The target is a bacterial magnesium transporter.

Target sequence: MPGLTARLDKLVYHYGGKCLPPGKPHAFVYFITLRNISDHTVTLLGRKWVIAQADGNRLVVEGDKIVGETPRLAPGEEFSYNSYHVTGIDAVAHGSFHGIDEQGRRVFTVLPPFAMQIPAGSPDPSCSYDNDGDEPGYSPS

Starting minibinder, 64 residues: MEDLVEEYKTKNKVYLIIPIATYRRLGGEPKKKKYLVINSDGKIMELDGNATLEEVKEYLEKLK

Predicted structure:
């Protein structure tokens, strides 16, 4: 019996051009809602993303917390957030979320996959620039 | 939603500002809001979650 659900509420495309990392001028802002559909309190602990790129490569990002939070959800409560992914090519996002309930049981849910398709006529994503500073790298939440 | 993603120009660089927010439910008041800032050299910065958009812009005006 599922205790947690996830849904994509909205996906917004923005062409960032040279405001974005070299070779990755396309930003996708995704909005997600997680709902506790169980009879127990659930604490969300982390997420995993698998980004299947159109060239056949995959990015795997896994980490603790969701945008810096571990929300504690009573039965029926929701947690909504947005985050982003930057890319140079089309991709399909595969997200999953995990947590623990008040009885110490693990809970897990999988977001239905969604496409991040670059709109036709977008500028060339081929520009590559690997001069970076000391800033933290990109990590989807 | 495109009005929430903003290109911001200082005398030194161009930035893309992406608001990142959490909610108890979508459409309510944000529980926490912070800004992802990407500069024209492709560097990515996440600024403190306590800063307002105005404070973020003031901070960017002071960078080289």
């Amino acid at each position: 019996m599922p205790g947690l659900t996830a849904r994509l509420d909205k996906l917004v495309y923005h062409y960032g051009g040279k405001c974005l990392p070299p070779g990755k001028p396309h930003a996708f802002v995704y909005f997600i809602t997680l709902r506790n559909i169980s009879d127990h309190t659930v604490t969300l602990l982390g997420r995993k993303w698998v980004i299947a790129q159109a060239d056949g490569n995959r990015l795997v990002v896994e980490g603790d917390k969701i945008v810096g939070e571990t929300p504690r959800l009573a039965p029926g409560e929701e947690f909504s957030y947005n985050s982003y992914h930057v890319t140079g090519i089309d991709a399909v996002a595969h997200g999953s979320f995990h947590g623990i309930d008040e009885q110490g049981r693990r809970v897990f849910t999988v977001l239905p996959p969604f496409a991040m398709q670059i709109p036709a006529g977008s500028p060339d994503p081929s520009c590559s620039y690997d001069n970076d500073g000391d800033e933290p790298g990109y990590s989807p939440s | 939603m495109e009005d929430l993603v903003e290109e911001y120009k200082t005398k030194n660089k161009v930035y893309l500002i992406i608001p990142i927010a959490t909610y108890r439910r979508l459409g309510g008041e944000p529980k926490k809001k912070k800004y992802l800032v990407i500069n024209s050299d492709g560097k990515i910065m996440e600024l403190d979650g306590n800063a307002t958009l105005e404070e973020v812009k003031e901070y960017l005006e002071k960078l080289k």

Nothing here was measured at the bench: the structures and the outcomes are all computational predictions.

## Candidate 1: I20Q and A21T

In the binder's second strand, I20 rests against target V67, while A21 pairs backbone to backbone with target N82. With I20Q and A21T, the candidate scores above the starting design and becomes the current lead. Q20 keeps the V67 contact and adds a hydrogen bond to the N82 backbone; T21 retains a backbone hydrogen bond to N82, though not the main-chain pairing. Binder R25 also gains a salt bridge to target E78. The added polar contacts may help, but neither mutation can be credited alone.

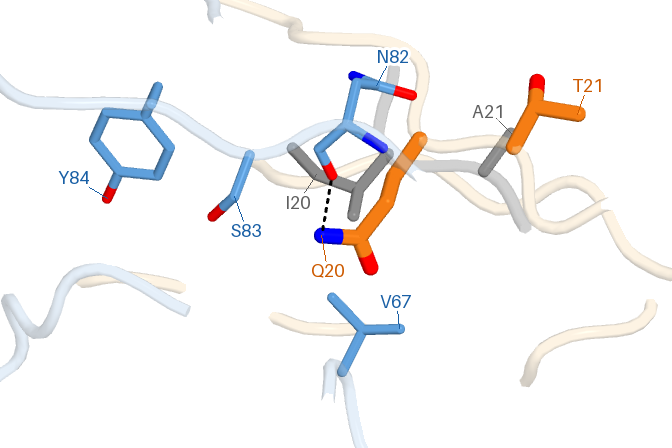
I20Q and A21T beside target V67, N82, S83 and Y84, with old side chains gray, new ones orange and target residues blue. In every panel, a dashed line is a polar contact in that particular model; the description keeps to bonds found in a majority of the models.

## Candidate 2: V14G

Binder V14, in the same strand, sits against target C19, and V14G removes its side chain. This scores above the current lead and is carried forward. Glycine only grazes target K18 and C19. With no new contact to explain the gain, the inference is that valine fits awkwardly against this target loop.

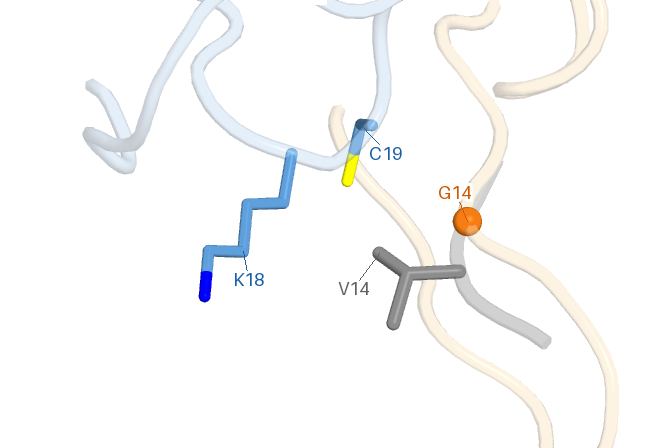
V14G beside target K18 and C19.

## Candidate 3: G14Y and T22R

G14Y puts a ring near target K18 and C19, while T22R replaces a second-strand threonine that hydrogen-bonds to target E69 and touches F79 and Y81. The pair scores level with the current lead, which stays. Binder Y14 lies against K18 and C19, and R22 makes a salt bridge to E69, touching V67 and F79 too. Either these contacts add little or the two mutations offset each other.

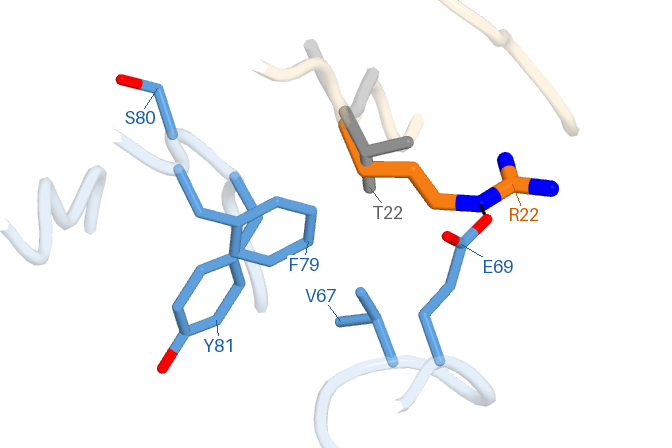
T22R with target V67, E69, F79, S80 and Y81.

## Candidate 4: V5I and I44E

V5I lengthens a binder loop residue touching target H14, and I44E replaces a fourth-strand residue that just brushes target Y84. Scoring above the current lead, this candidate takes its place. I5 reaches target V29 as well as H14. E44 hydrogen-bonds to target Y84 and the S139 backbone and touches Y138, while binder I38 picks up target V86. Better hydrophobic coverage, the new polar contacts, or both could be responsible.

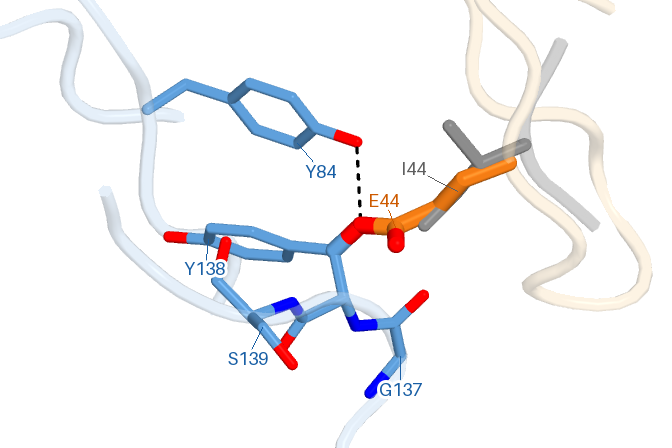
I44E with target Y84, G137, Y138 and S139.

## Candidate 5: N39L and E44Y

Binder N39, in the third strand, skims target C19, L20 and P21; E44 engages target Y84, Y138 and S139. Together, N39L and E44Y score far below the current lead and are dropped. Both new side chains make only glancing contact. Binder I38 also loses target V86, and binder S40 loses its main-chain hydrogen bond with C19. The whole patch seems to loosen, though either mutation could be the cause.

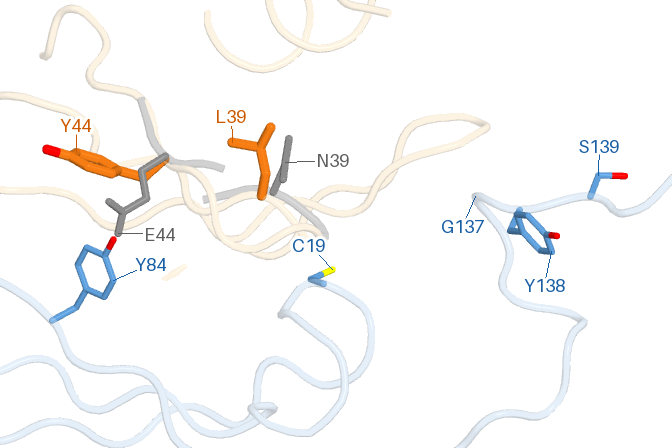
E44Y and N39L with target C19, Y84, Y138 and S139.

## Candidate 6: R25K

R25K changes the binder loop arginine that forms a salt bridge with target E78. The candidate scores about the same as the current lead and is not kept. Lysine hardly reaches E78, suggesting that this bridge contributes little in this background.

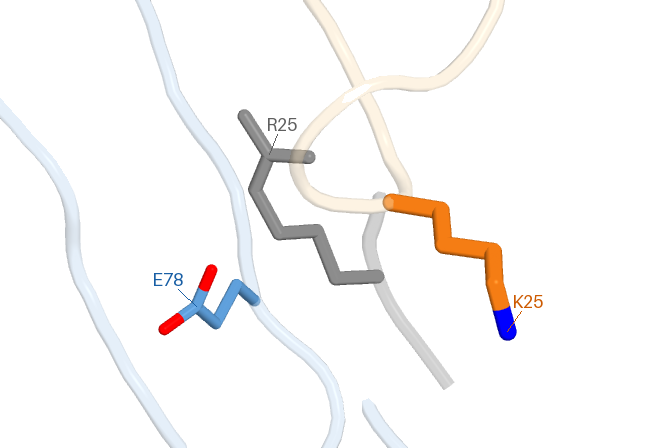
R25K beside target E78.

## Candidate 7: E7N

In the binder's first strand, E7 hydrogen-bonds to target H14 and touches G16 and C19. E7N scores on a par with the current lead, so glutamate stays. Asparagine preserves the H14 bond and adds one to the target Y15 backbone, while binder I38 loses target V86. The negative charge appears dispensable when a neutral amide supplies the hydrogen bond.

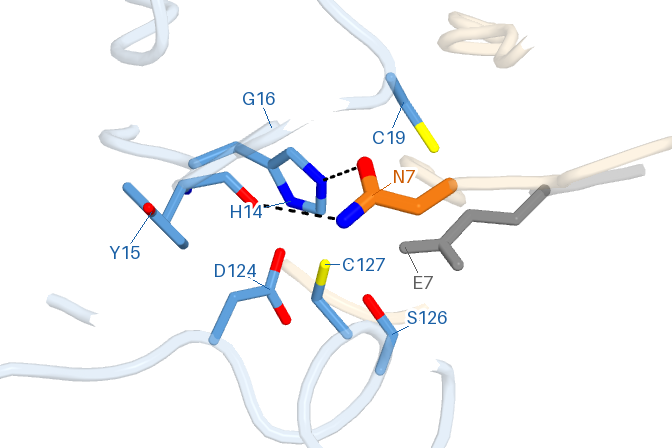
E7N with nearby target residues, including H14, Y15, G16 and C19.

## Candidate 8: K34A

K34A trims a third-strand lysine that only brushes target V67. The result is essentially a tie, and the current lead stands. Alanine makes no lasting contact, and binder T22 loses its hydrogen bond to target E69. Neither that bond nor the lysine seems to matter much.

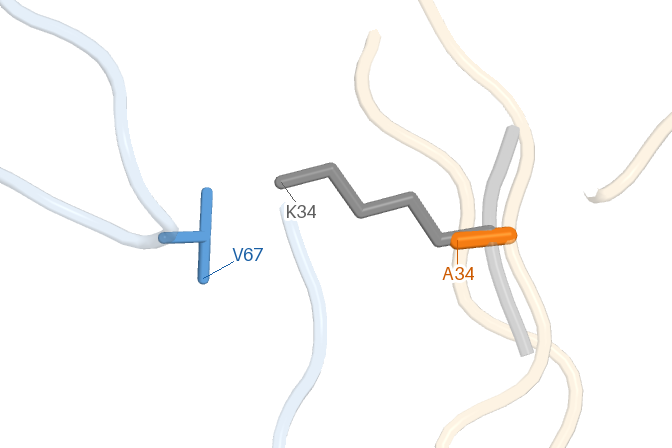
K34A beside target V67.

## Candidate 9: T22A and I38M

Binder T22 hydrogen-bonds to target E69 and touches F79; I38, in the third strand, lies against target Y84 and V86. The combination of T22A and I38M scores above the current lead, and both are carried forward. A22 gives up the E69 bond but keeps F79. M38 spans target L20 and P21 as well as Y84 and V86, plausibly because a long, flexible side chain suits this hydrophobic patch. Binder R25 gains a salt bridge to target D9 and a hydrogen bond to S80, and binder K32 meets E69. The benefit could come from either site.

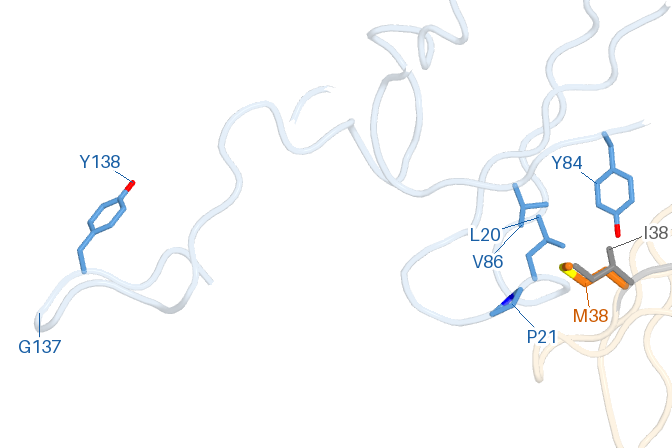
I38M with nearby target residues, including L20, P21, Y84 and V86.

## Candidate 10: R24N

At the end of the binder's second strand, R24 touches target L73 and forms a salt bridge with E77. R24N scores level with the current lead and is set aside. Asparagine hydrogen-bonds to E77 and rests against it, apparently an adequate substitute. Binder R25 loses its bridge to target D9 without evident cost.

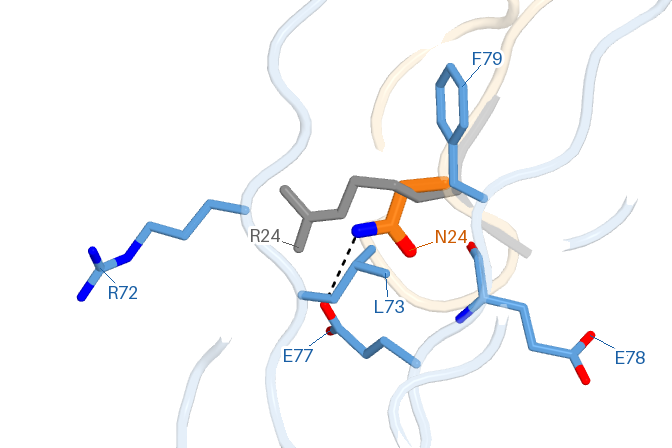
R24N with target R72, L73, E77, E78 and F79.

## Candidate 11: E7N

E7N now goes into the updated lead, where E7 hydrogen-bonds to target H14 and touches C19. It scores neither clearly above nor below, and is not adopted. N7 keeps those contacts and adds target G16 and a bond to the Y15 backbone. A richer set of contacts need not mean stronger predicted binding.

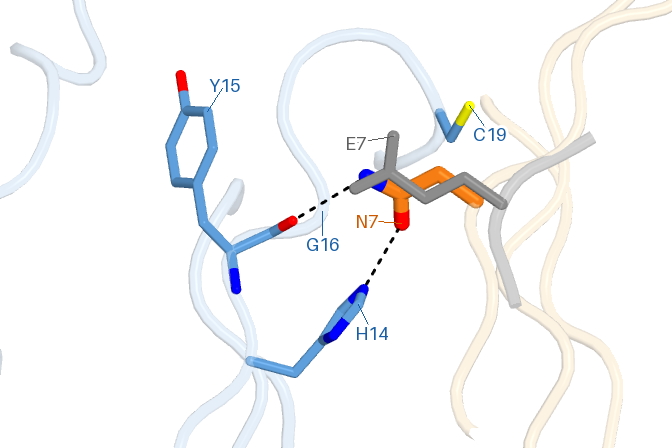
E7N with target H14, Y15, G16 and C19.

## Candidate 12: L26S

Binder loop residue L26 leans on target E77. With L26S, the candidate scores much like the current lead, which remains. Serine hydrogen-bonds to E77, so this position seems to accept a small polar group as readily as a hydrophobic one.

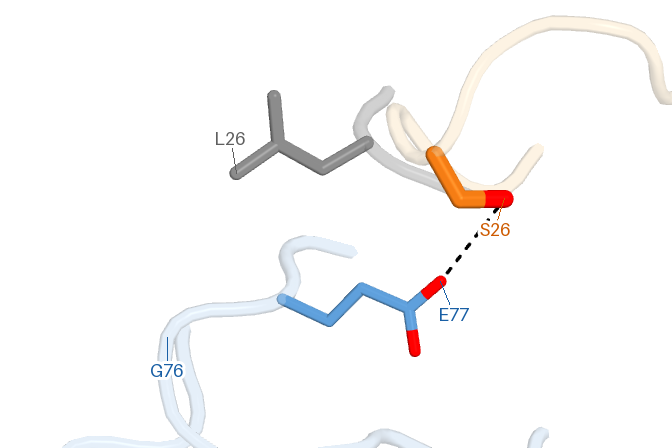
L26S beside target G76 and E77.

## Candidate 13: I5H

I5H replaces the binder isoleucine lying across target H14 and V29. It scores far below the current lead and is discarded. Histidine still touches both and adds target V12, so lost contacts do not explain the fall. More likely, a polar ring is a poor partner for two valines, giving up water without gaining a hydrogen bond to the target.

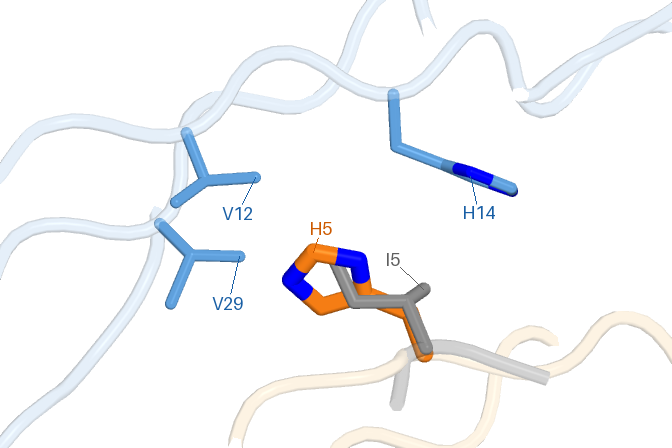
I5H with target V12, H14 and V29.

## Candidate 14: D3F and P19L

Binder D3, in a loop, has no persistent target contact, while second-strand P19 hydrogen-bonds through its backbone to target N82. D3F with P19L roughly matches the current lead, and neither is kept. F3 covers target V12, V29 and F31, and L19 preserves the N82 bond. However, binder I5 and I18 both lose V29, so the new ring may mostly redistribute the hydrophobic contact.

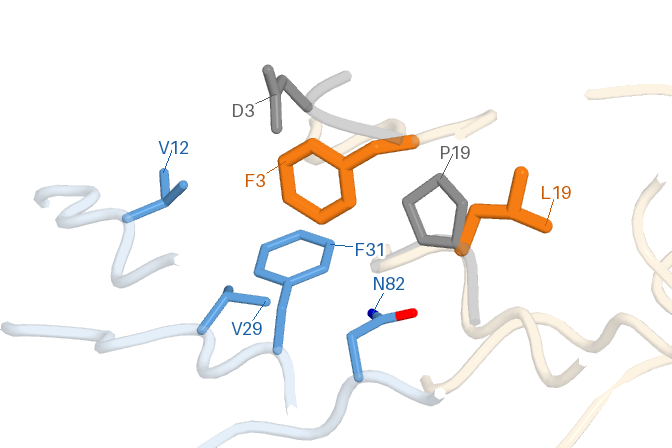
D3F and P19L with target V12, V29, F31 and N82, the old binder superimposed on the new pose.

## Candidate 15: E7N and K34R

E7N, at the position facing target H14 and C19, is paired with K34R, where lysine grazes target V67. This candidate scores about even with the current lead and does not replace it. N7 again bonds to target H14 and the Y15 backbone, and R34 to the V67 backbone, while binder R24 loses its bridge to target E77. The added hydrogen bonds may do little more than replace bonds to water.

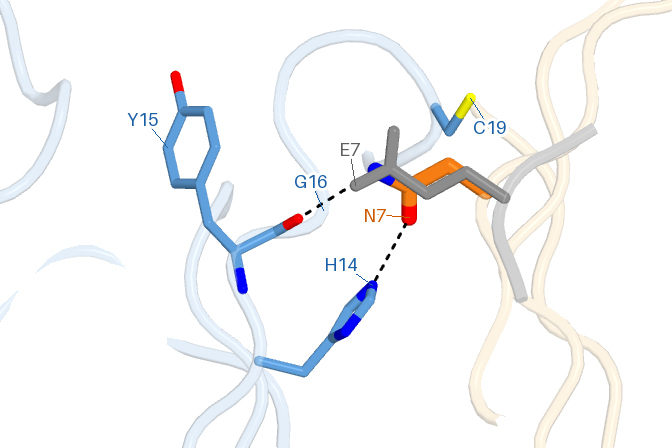
E7N beside target H14, Y15, G16 and C19.

## Candidate 16: I5V and Q20N

I5V and Q20N each shorten a binder side chain by one carbon. I5 touches target H14 and V29; Q20 touches target V67 and hydrogen-bonds to the N82 backbone. The pair scores far below the current lead and is rejected. V5 no longer reaches V29, and N20 loses the hydrogen bond, merely skimming V67 and N82. Binder R25 also loses its bridge to target D9. Reach probably matters, though the two contributions cannot be separated.

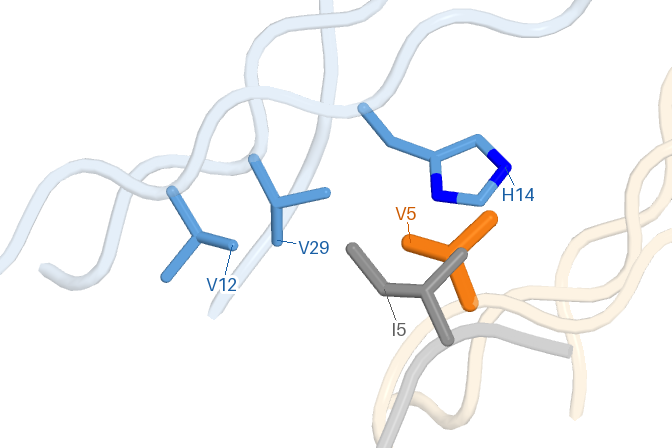
I5V with target V12, H14 and V29.

## Candidate 17: G14M and G27R

G14M and G27R replace two binder glycines: G14 lightly touches target C19, and loop residue G27 hydrogen-bonds through its backbone to target E77. The candidate scores below the current lead, so both glycines stay. M14 contacts target K18 and C19, but binder S40 loses its main-chain bond with C19 and M38 loses target P21. R27 holds no stable contact. Disturbance at either site could account for the decline.

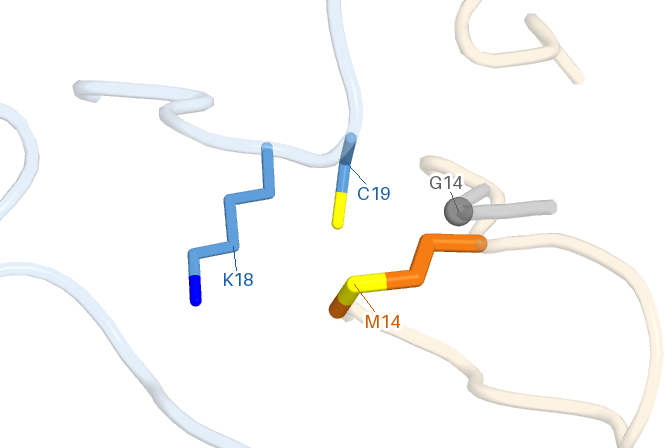
G14M beside target K18 and C19.

## Candidate 18: E44K

E44K reverses the charge of the binder residue that hydrogen-bonds to target Y84. It scores alongside the current lead and is not retained. Lysine rests on target Y138 instead, and binder R25 loses its links to target D9 and S80. Neither the negative charge nor the Y84 bond appears essential.

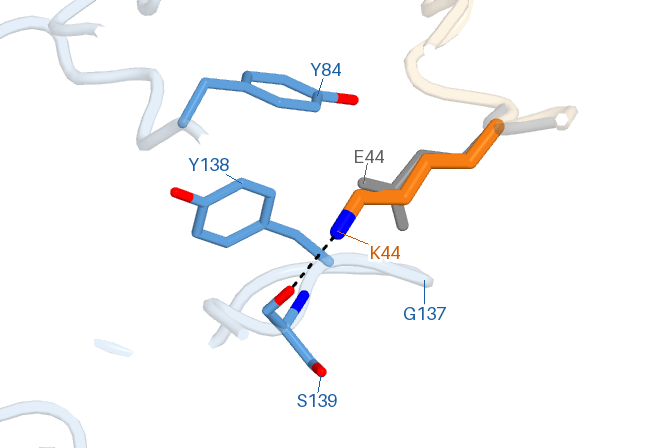
E44K with target Y84, G137, Y138 and S139.

## Candidate 19: G14V

G14V restores the starting valine where binder G14 just brushes target C19. This scores far below the current lead, and glycine stays. V14 presses against target K18 and C19, while binder M38 loses target P21. Since tyrosine is tolerated here, at least alongside T22R, size alone is an unlikely explanation. Valine's branching close to the backbone may keep the binder from settling against this loop.

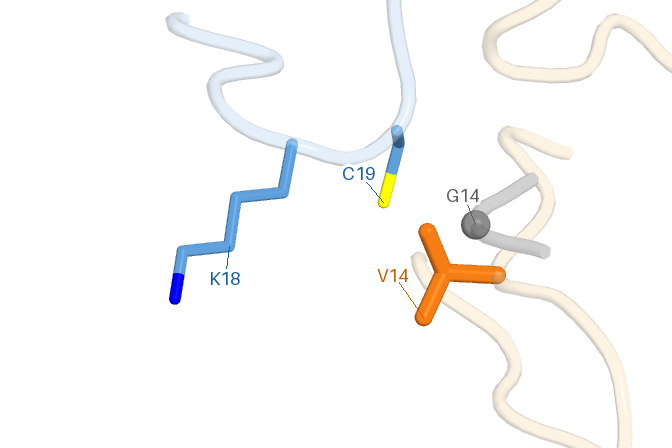
G14V beside target K18 and C19.

## What the predictions favor

The best design is candidate 9, carrying V5I, V14G, I20Q, A21T, T22A, I38M and I44E. It scores far above the start, and its interface is predicted with confidence.

Final sequence: MEDLIEEYKTKNKGYLIIPQTAYRRLGGEPKKKKYLVMNSDGKEMELDGNATLEEVKEYLEKLK

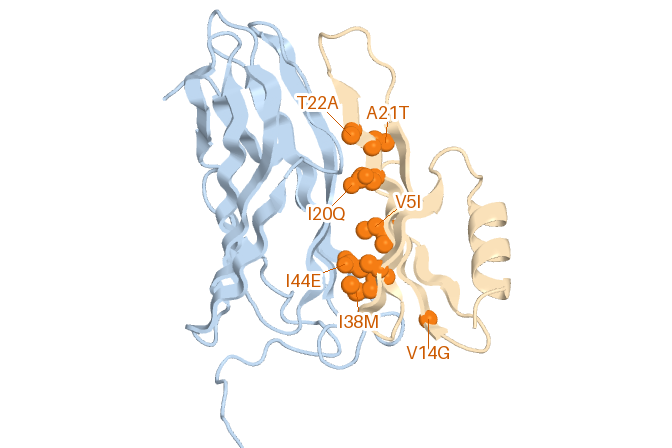
The final complex, with the target pale blue, the binder pale orange and side chains that differ from the start as orange spheres.

The predictions favor a binder that pairs its backbone with the target's edge strand: binder T21, Y23 and R25 bond to target N82, S80 and E78, respectively. Binder S40 makes another main-chain link at target C19, and both candidates that lose it score below their lead.

Around that framework, the favored side chains are an aliphatic residue at binder position 5 long enough to reach target V29, glutamine at 20 to reach the target N82 backbone, and methionine at 38 across target L20, P21, Y84 and V86. These preferences rest largely on paired mutations. The cleanest evidence is for isoleucine over histidine at 5 and glycine over valine at 14.

Binder positions 7, 24, 25, 26, 34 and 44 tolerate the single substitutions tried, and extra polar contacts there are no reliable route to better predicted binding. The changes to avoid are histidine at 5, valine at 14, shortening 5 and 20 together, and mutations that pull binder M38 and S40 away from the target's C19–P21 loop.